# Mutating a minibinder against ribulose-phosphate 3-epimerase

The target, ribulose-phosphate 3-epimerase from Pancrustacea: MWVEPMADAGANQYTFHIEASKDVPDLCRKIKEAGMKVGIGLKPGTDVSVVLPYGPLADMLLVMTVEPGFGGQKFMADMMSKVERLRAEFPLVNIEVDGGVSPANIDQCAKAGANMIVSGSAVVKSPQPAEVISQLKQAVQKVFPE

The starting design, an 84-residue minibinder: SLTFTFDVDGVTITVEVDPDEDDDFIIKIPFLDDDGDEKTVIVKYRNLGDGDFTLTFSFYNSNGNLVSIIEYDTARERVRIFYR

Predicted starting complex, target first:
């Protein structure tokens, strides 16, 4: 059986939260020298302006849509303004959202410009997780056809 | 067992995995869309034991370019969806 090599934008990626880094350019350089892609995340309480200077160094920008630490936290729709700002500033960068994402809110995430979606509890708590995964894919597919 | 169904440009792709029975696999599923253009899904399944697994679907357009990825990891209790 022959399988095409997988091109996975996130397979060789190191993601760190900007709030925990003391020297963002130095960390990005070390990640790239190790042959990995750079992901930079920001927590809900961090203004998007903090990450803007470092966007040119990132292959992916992560917007958390829940406060870290508690499972089952509710999706924070007001984080979509950060996604919109990042997409406006960086048309080609990968933008990921993580936290409380479900079929009920994924449309706004995709419309705001997030082309990468993480969902946990909506899938785990469903009696039909494969159907939820299909719903999530279809919703993103409508915004990003092809 | 779990059955995944995706609608890709009017064609239904169905993949079934059984964590109790299936060993690891990688398969390539070529198909023709409604316009007659050939597209491909590559499915990678890894059985982690104890009912846990990872399952990756990679969707390629007719030019051979990666369009989207779904990563389902039961041990981490998450799904990650990427579109390019």
């Amino acid at each position: 059986m022959w399988v095409e090599p997988m091109a996975d934008a996130g397979a060789n990626q190191y993601t760190f939260h900007i709030e925990a880094s003391k020297d963002v350019p130095d960390l990005c350089r070390k990640i790239k020298e190790a042959g990995m892609k750079v992901g930079i995340g920001l927590k809900p309480g961090t203004d998007v302006s903090v990450v803007l200077p470092y966007g040119p160094l990132a292959d992916m920008l992560l917007v958390m849509t829940v406060e870290p630490g508690f499972g089952g936290q509710k999706f924070m729709a007001d984080m979509m303004s950060k996604v919109e700002r990042l997409r406006a500033e960086f048309p080609l960068v990968n933008i990921e959202v993580d936290g409380g994402v479900s079929p009920a809110n994924i449309d706004q995430c995709a419309k705001a410009g997030a082309n990468m979606i993480v969902s946990g509890s909506a899938v785990v708590k469903s009696p039909q997780p494969a159907e939820v995964i299909s719903q999530l894919k279809q919703a993103v597919q409508k915004v990003f056809p092809e | 067992s779990l059955t995944f169904t995706f609608d890709v440009d009017g064609v239904t792709i169905t993949v079934e995995v059984d964590p109790d029975e299936d060993d690891d696999f990688i398969i390539k599923i070529p198909f023709l869309d409604d316009d007659g253009d050939e597209k491909t899904v590559i499915v990678k399944y890894r059985n982690l034991g104890d009912g846990d697994f990872t399952l990756t679907f990679s969707f390629y357009n007719s030019n051979g370019n990666l369009v989207s990825i779904i990563e389902y990891d039961t041990a981490r209790e998450r799904v990650r969806i990427f579109y390019r």

The site combined a target strand, running from Met116 to Ser119, with a helical surface bearing Ile133, Leu136 and Lys137. The binder's seventh strand paired with that strand through backbone hydrogen bonds, while its first, fifth and sixth strands met the helical surface. All structures and changes in binding described here were computed, and none was measured.

Each design was built from, and compared with, the best one so far, called the working design.

## Phe4→Ala, Glu77→Ile and Ile81→Trp

Together, Phe4→Ala, Glu77→Ile and Ile81→Trp were expected to reduce affinity sharply. The original side chains had rested against the target's Ala130 and Ile133, Val124, and Leu136, respectively. No reliable bound structure emerged. A cavity at binder position 4 or crowding at 81 was plausible, but neither could be singled out.

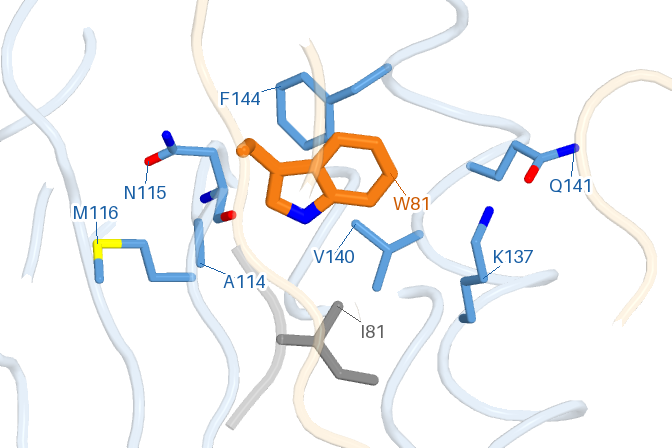
Ile81→Trp overlaid on the earlier pose, with the old side chain gray, the new one orange, and target residues including Met116 and Lys137 blue. Here and below, any dashes link polar atoms that lie close in one sampled model; the text follows the consensus of the predictions, so the two can differ.

## Ile69→Phe and Arg78→Ala

Pairing Ile69→Phe with Arg78→Ala was expected to reduce affinity. Ile69 had grazed target Ala7, whereas phenylalanine lay against target Met116. Position 78 made only glancing contact either way. The binder shifted, gaining a salt bridge to target Asp98 but losing first-strand contacts with target Ala130 and Ser134, perhaps a poor exchange.

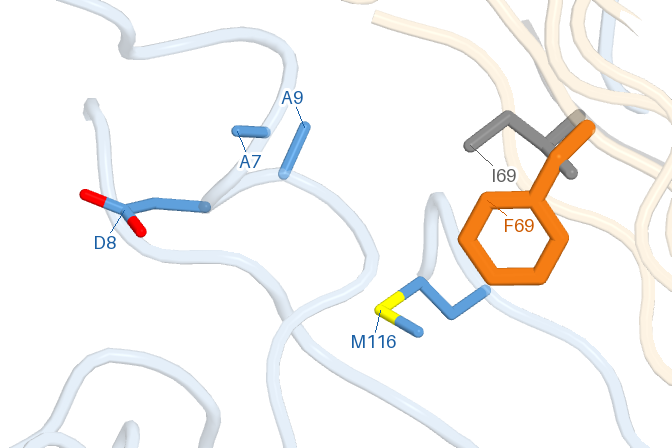
Ile69→Phe with target Ala7 and Met116.

## Phe82→Trp

Phe82→Trp was expected to enhance affinity and entered the working design. On the seventh strand, phenylalanine had touched target Asn94 and Met116. Tryptophan kept Met116, reached target Ala7 and hydrogen-bonded to Asn94. Its larger ring, with an NH donor, probably suited this partly polar patch.

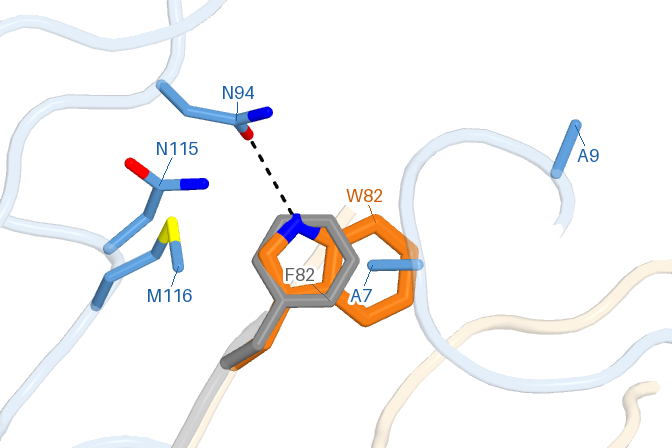
Phe82→Trp with target Ala7, Asn94 and Met116.

## Phe59→Trp and Tyr83→Leu

The design carrying Phe59→Trp and Tyr83→Leu was expected to reduce affinity greatly. Phe59 had leaned on target Lys137, and Tyr83 had hydrogen-bonded to target Lys137 and Gln141. Leucine's side chain cannot make such bonds, and tryptophan needs more room, but without a dependable model of the complex the cause stayed uncertain.

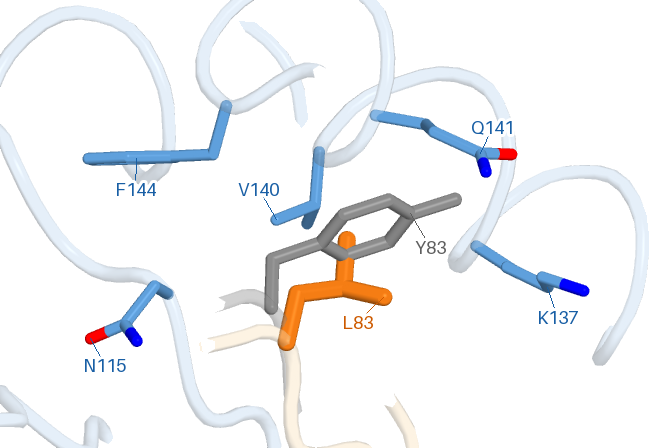
Tyr83→Leu with target Lys137, Gln141 and Phe144.

## Glu71→Lys and Tyr72→Trp

Glu71→Lys and Tyr72→Trp were expected to enhance affinity, so both were kept. On the sixth strand, Trp72 preserved tyrosine's contacts with target Val123 and Ile133 and added Pro129. Glu71 had skimmed target Met6, while lysine found no lasting partner. Broader hydrophobic coverage was a likely explanation, though the charge reversal could also have contributed.

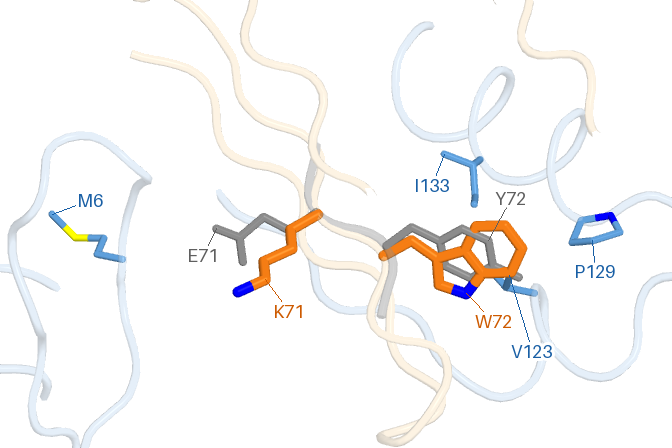
Tyr72→Trp and Glu71→Lys with target Met6, Val123, Pro129 and Ile133.

## Phe4→Tyr and Ser68→Val

With Phe4→Tyr and Ser68→Val, a large reduction in affinity was expected. Phe4 had sat against target Ala130 and Ile133, and Ser68 had just reached target Lys137. The variant could not be placed with confidence. A hydroxyl on that nonpolar patch may have been costly, although valine's share was unknown.

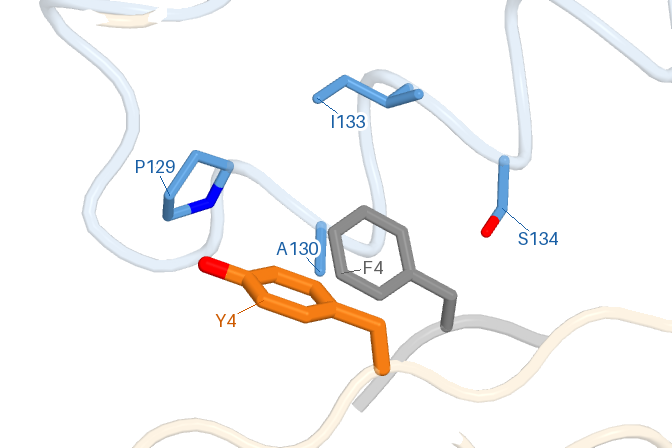
Phe4→Tyr overlaid on the earlier pose, with target Ala130 and Ile133.

## Ser68→Gln

Ser68→Gln was expected to reduce affinity. The longer side chain turned a faint contact with target Lys137 into a hydrogen bond. However, binder Tyr83 lost its hold on that lysine, and binder Ile70 left target Ile133. The new bond seemed to come at its neighbours' expense.

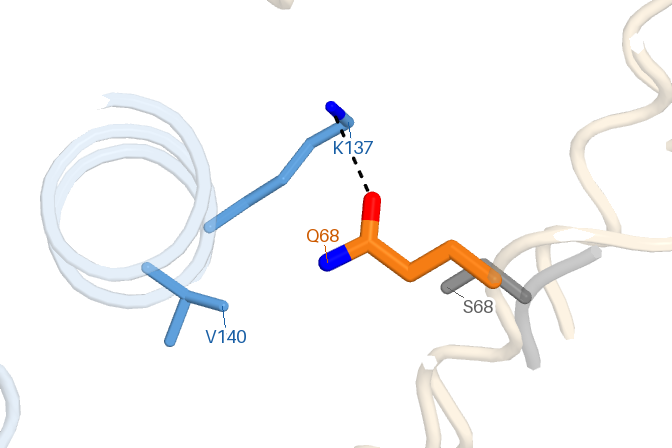
Ser68→Gln with target Lys137 and Val140.

## Phe4→Met

On its own, Phe4→Met was expected to reduce affinity substantially. Methionine still met target Ala130 and Ile133, but amid other rearrangements, binder Asp7 lost its backbone hydrogen bond to target Gln141 and binder Arg78 its salt bridge to target Glu4. A rigid ring may have braced the sheet better than a flexible chain.

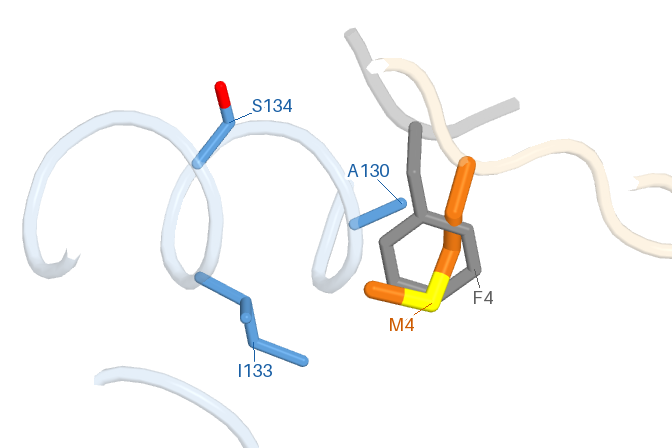
Phe4→Met with target Ala130, Ile133 and Ser134.

## Asn61→Tyr

The loop mutation Asn61→Tyr was expected to reduce affinity. Like asparagine, tyrosine touched target Glu146, and it added a hydrogen bond to that residue's backbone. These contacts did not explain the decline.

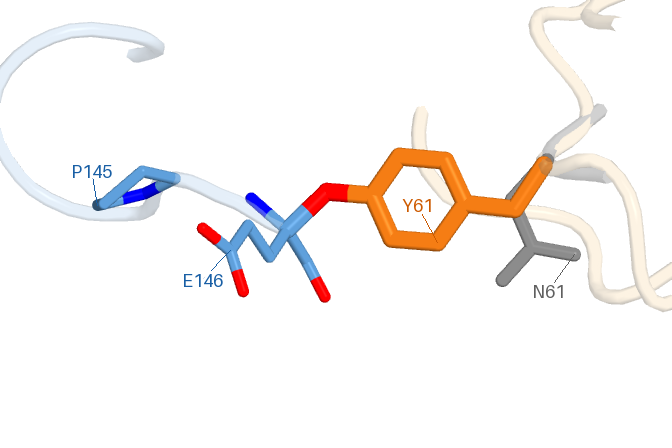
Asn61→Tyr with target Pro145 and Glu146.

## Ile70→Val

Ile70→Val was expected to leave affinity about the same and was not adopted. The shorter sixth-strand side chain stayed against target Lys137 but no longer reached Ile133, suggesting that this particular contact was dispensable.

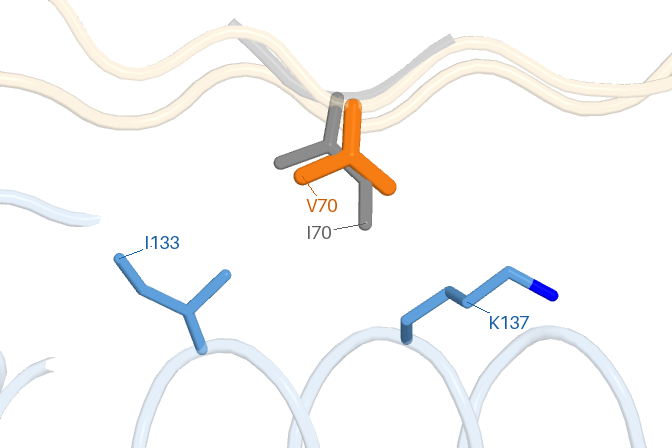
Ile70→Val with target Ile133 and Lys137.

## Ile81→Val

Ile81→Val was expected to reduce affinity severely. Isoleucine had paired its backbone with target Ile117 while its side chain met target Leu136 and Lys137. With valine, just one carbon smaller, no trustworthy pose was found. A close fit here may have tied the strand pairing to the helix.

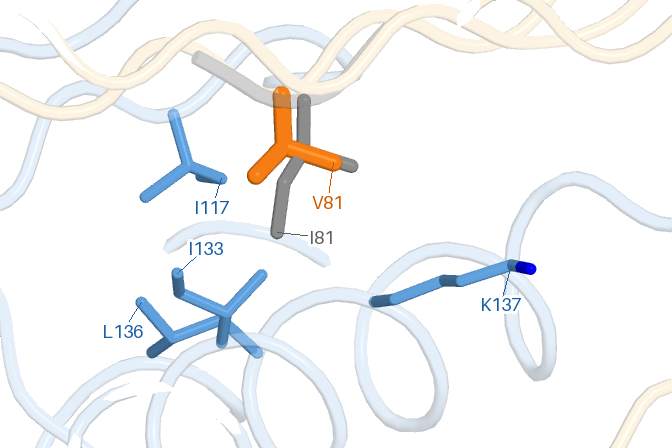
Ile81→Val with target Ile117, Leu136 and Lys137.

## Tyr83→Gln

Tyr83→Gln was expected to enhance affinity and was carried forward. Glutamine retained hydrogen bonds to target Asn115 and Lys137 and contact with Val140, Gln141 and Phe144. It traded a hydrogen bond to Gln141 for one to the backbone of Phe144. A flexible amide apparently suited the end of this helix better than an aromatic ring.

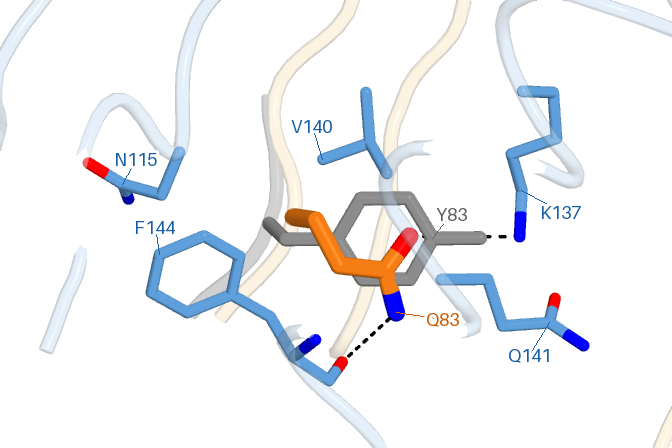
Tyr83→Gln with target Asn115, Lys137 and Phe144.

## Thr12→Asp, Lys39→Arg and Lys71→Met

In combination, Thr12→Asp, Lys39→Arg and Lys71→Met were expected to enhance affinity, and all joined the working design. On the fourth strand, Arg39 maintained the salt bridge to target Glu146, while Asp12 and Met71 had no stable target partners. Binder Gln83 gained a hydrogen bond to Glu146, and binder Asp9 no longer sat near that like charge. Better electrostatics may have helped, but no single mutation could be credited.

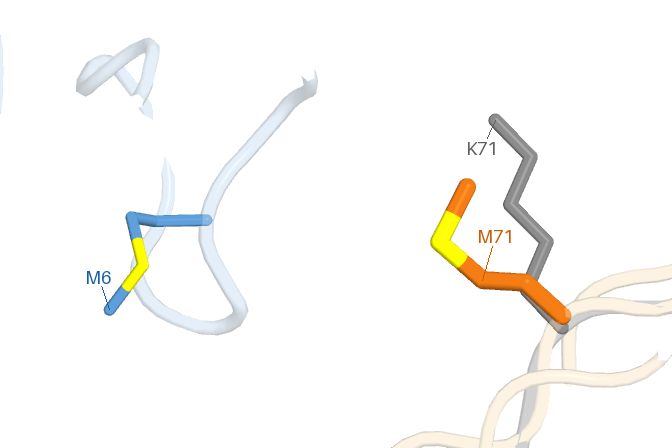
Lys71→Met with target Met6.

## Thr3→Ile, Thr56→Val and Ile69→Lys

Little change in affinity was expected from Thr3→Ile, Thr56→Val and Ile69→Lys, and the working design stood. Position 3 still brushed target Ala130, position 56 remained out of steady contact, and lysine took isoleucine's place against target Ala7. These positions appeared peripheral.

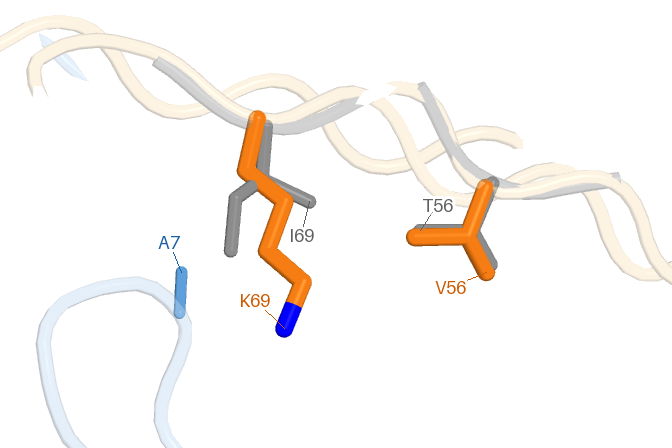
Ile69→Lys and Thr56→Val with target Ala7.

## Asp7→Gln

Asp7→Gln was expected to make no appreciable difference to affinity and was set aside. This first-strand residue kept its hydrogen bond to target Gln141 and lost the one to Gln138. Both involved its backbone, which may explain why the side chain mattered little.

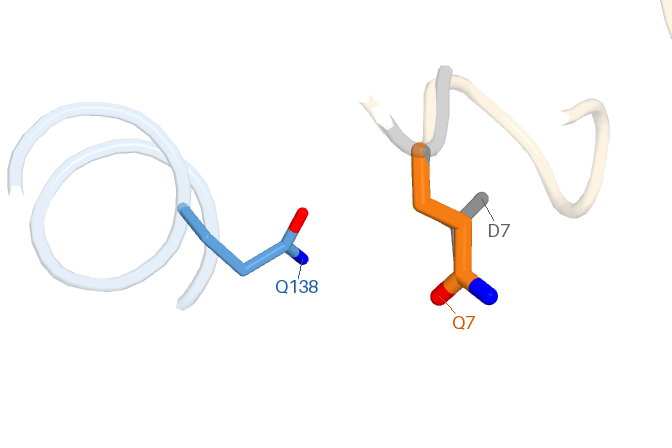
Asp7→Gln with target Gln138.

## Leu2→Pro and Val67→Ile

Introducing Leu2→Pro and Val67→Ile was expected to reduce affinity steeply. Proline gave up leucine's contact with target Ala130, while position 67 stayed against target Glu146. Binder Asp7 also lost its bond to target Gln138. Proline lacks a backbone NH and may have disturbed the first strand, though it was not tested alone.

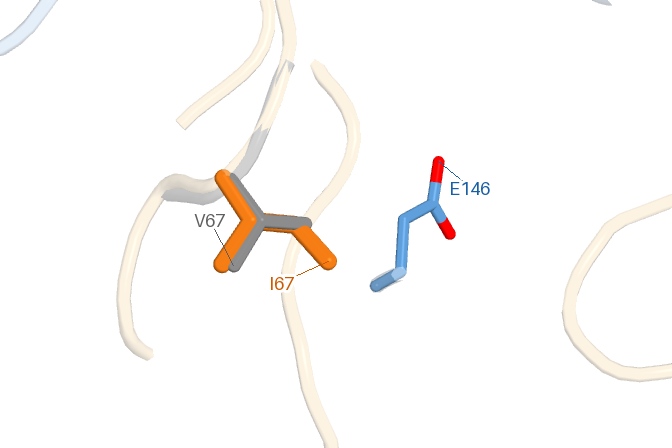
Val67→Ile with target Glu146.

## Thr5→Gly and Arg39→Ile

For Thr5→Gly with Arg39→Ile, the expectation was reduced affinity. Glycine kept the backbone hydrogen bond to target Ser134, but isoleucine forfeited the salt bridge to target Glu146, and binder Gln83 lost its bond to target Lys137. The missing charge, a looser first strand or both could have been responsible.

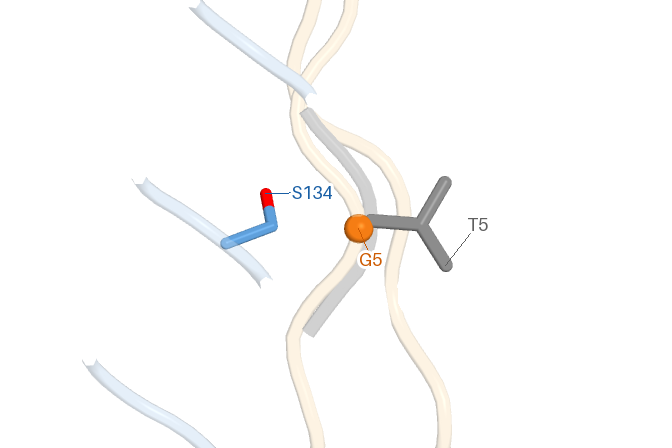
Thr5→Gly with target Ser134.

## Thr3→Ile, Leu66→Val and Glu77→Gly

Thr3→Ile, Leu66→Val and Glu77→Gly were expected to keep affinity roughly level and were not retained. Position 3 still grazed target Ala130, loop position 66 lost its faint contacts with target Ala7 and Asp8, and glycine only skimmed target Val124, where glutamate had rested. These edge contacts seemed to count for little.

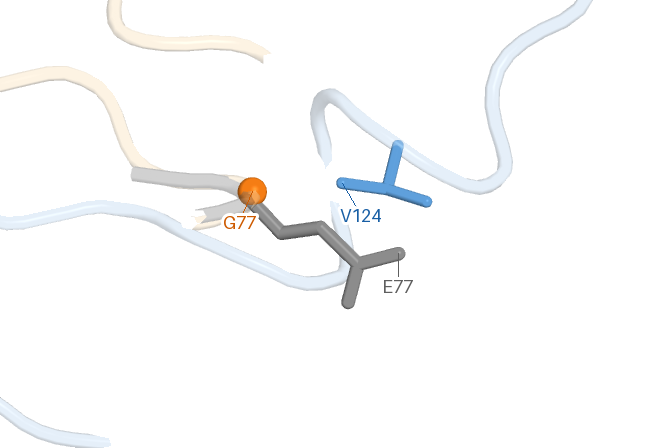
Glu77→Gly with target Val124.

## The final design

The best design overall carried Thr12→Asp, Lys39→Arg, Glu71→Met, Tyr72→Trp, Phe82→Trp and Tyr83→Gln. Together they were expected to enhance affinity greatly over the start, and the interface was modelled with confidence.

Its sequence: SLTFTFDVDGVDITVEVDPDEDDDFIIKIPFLDDDGDERTVIVKYRNLGDGDFTLTFSFYNSNGNLVSIIMWDTARERVRIWQR

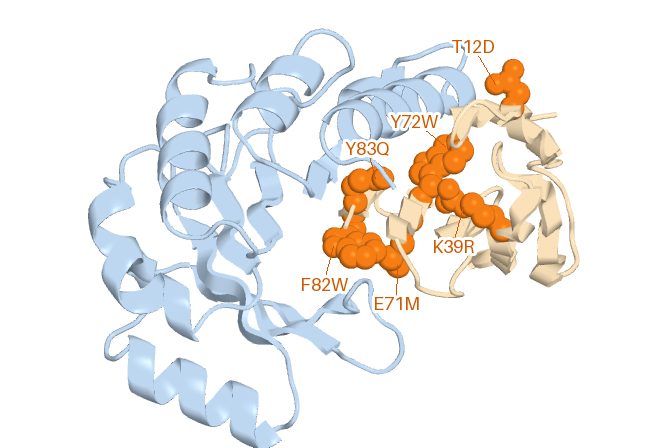
The final complex, with the target pale blue, the binder pale orange, and side chains that differ from the start as orange spheres.

## What this target wants from a binder

The predictions favored a binder whose Val79, Ile81 and Gln83 backbones paired with target Ser119, Ile117 and Asn115, with closely fitted hydrophobic side chains against the adjacent helix. The clearest requirements were phenylalanine at binder position 4, against target Ala130 and Ile133, and isoleucine at 81, against target Leu136 and Lys137.

Around that core, they favored tryptophan at 82, for combined packing and hydrogen bonding, and polar glutamine at 83. A broad aromatic ring at 72 and a positive charge at 39, facing target Glu146, also looked useful, although that evidence came from combined mutations.

The changes to avoid were substitutions at binder positions 4 and 81, even conservative ones, along with glutamine at 68, tyrosine at 61 and probably proline or glycine in the first strand. An added hydrogen bond did not by itself ensure better predicted affinity.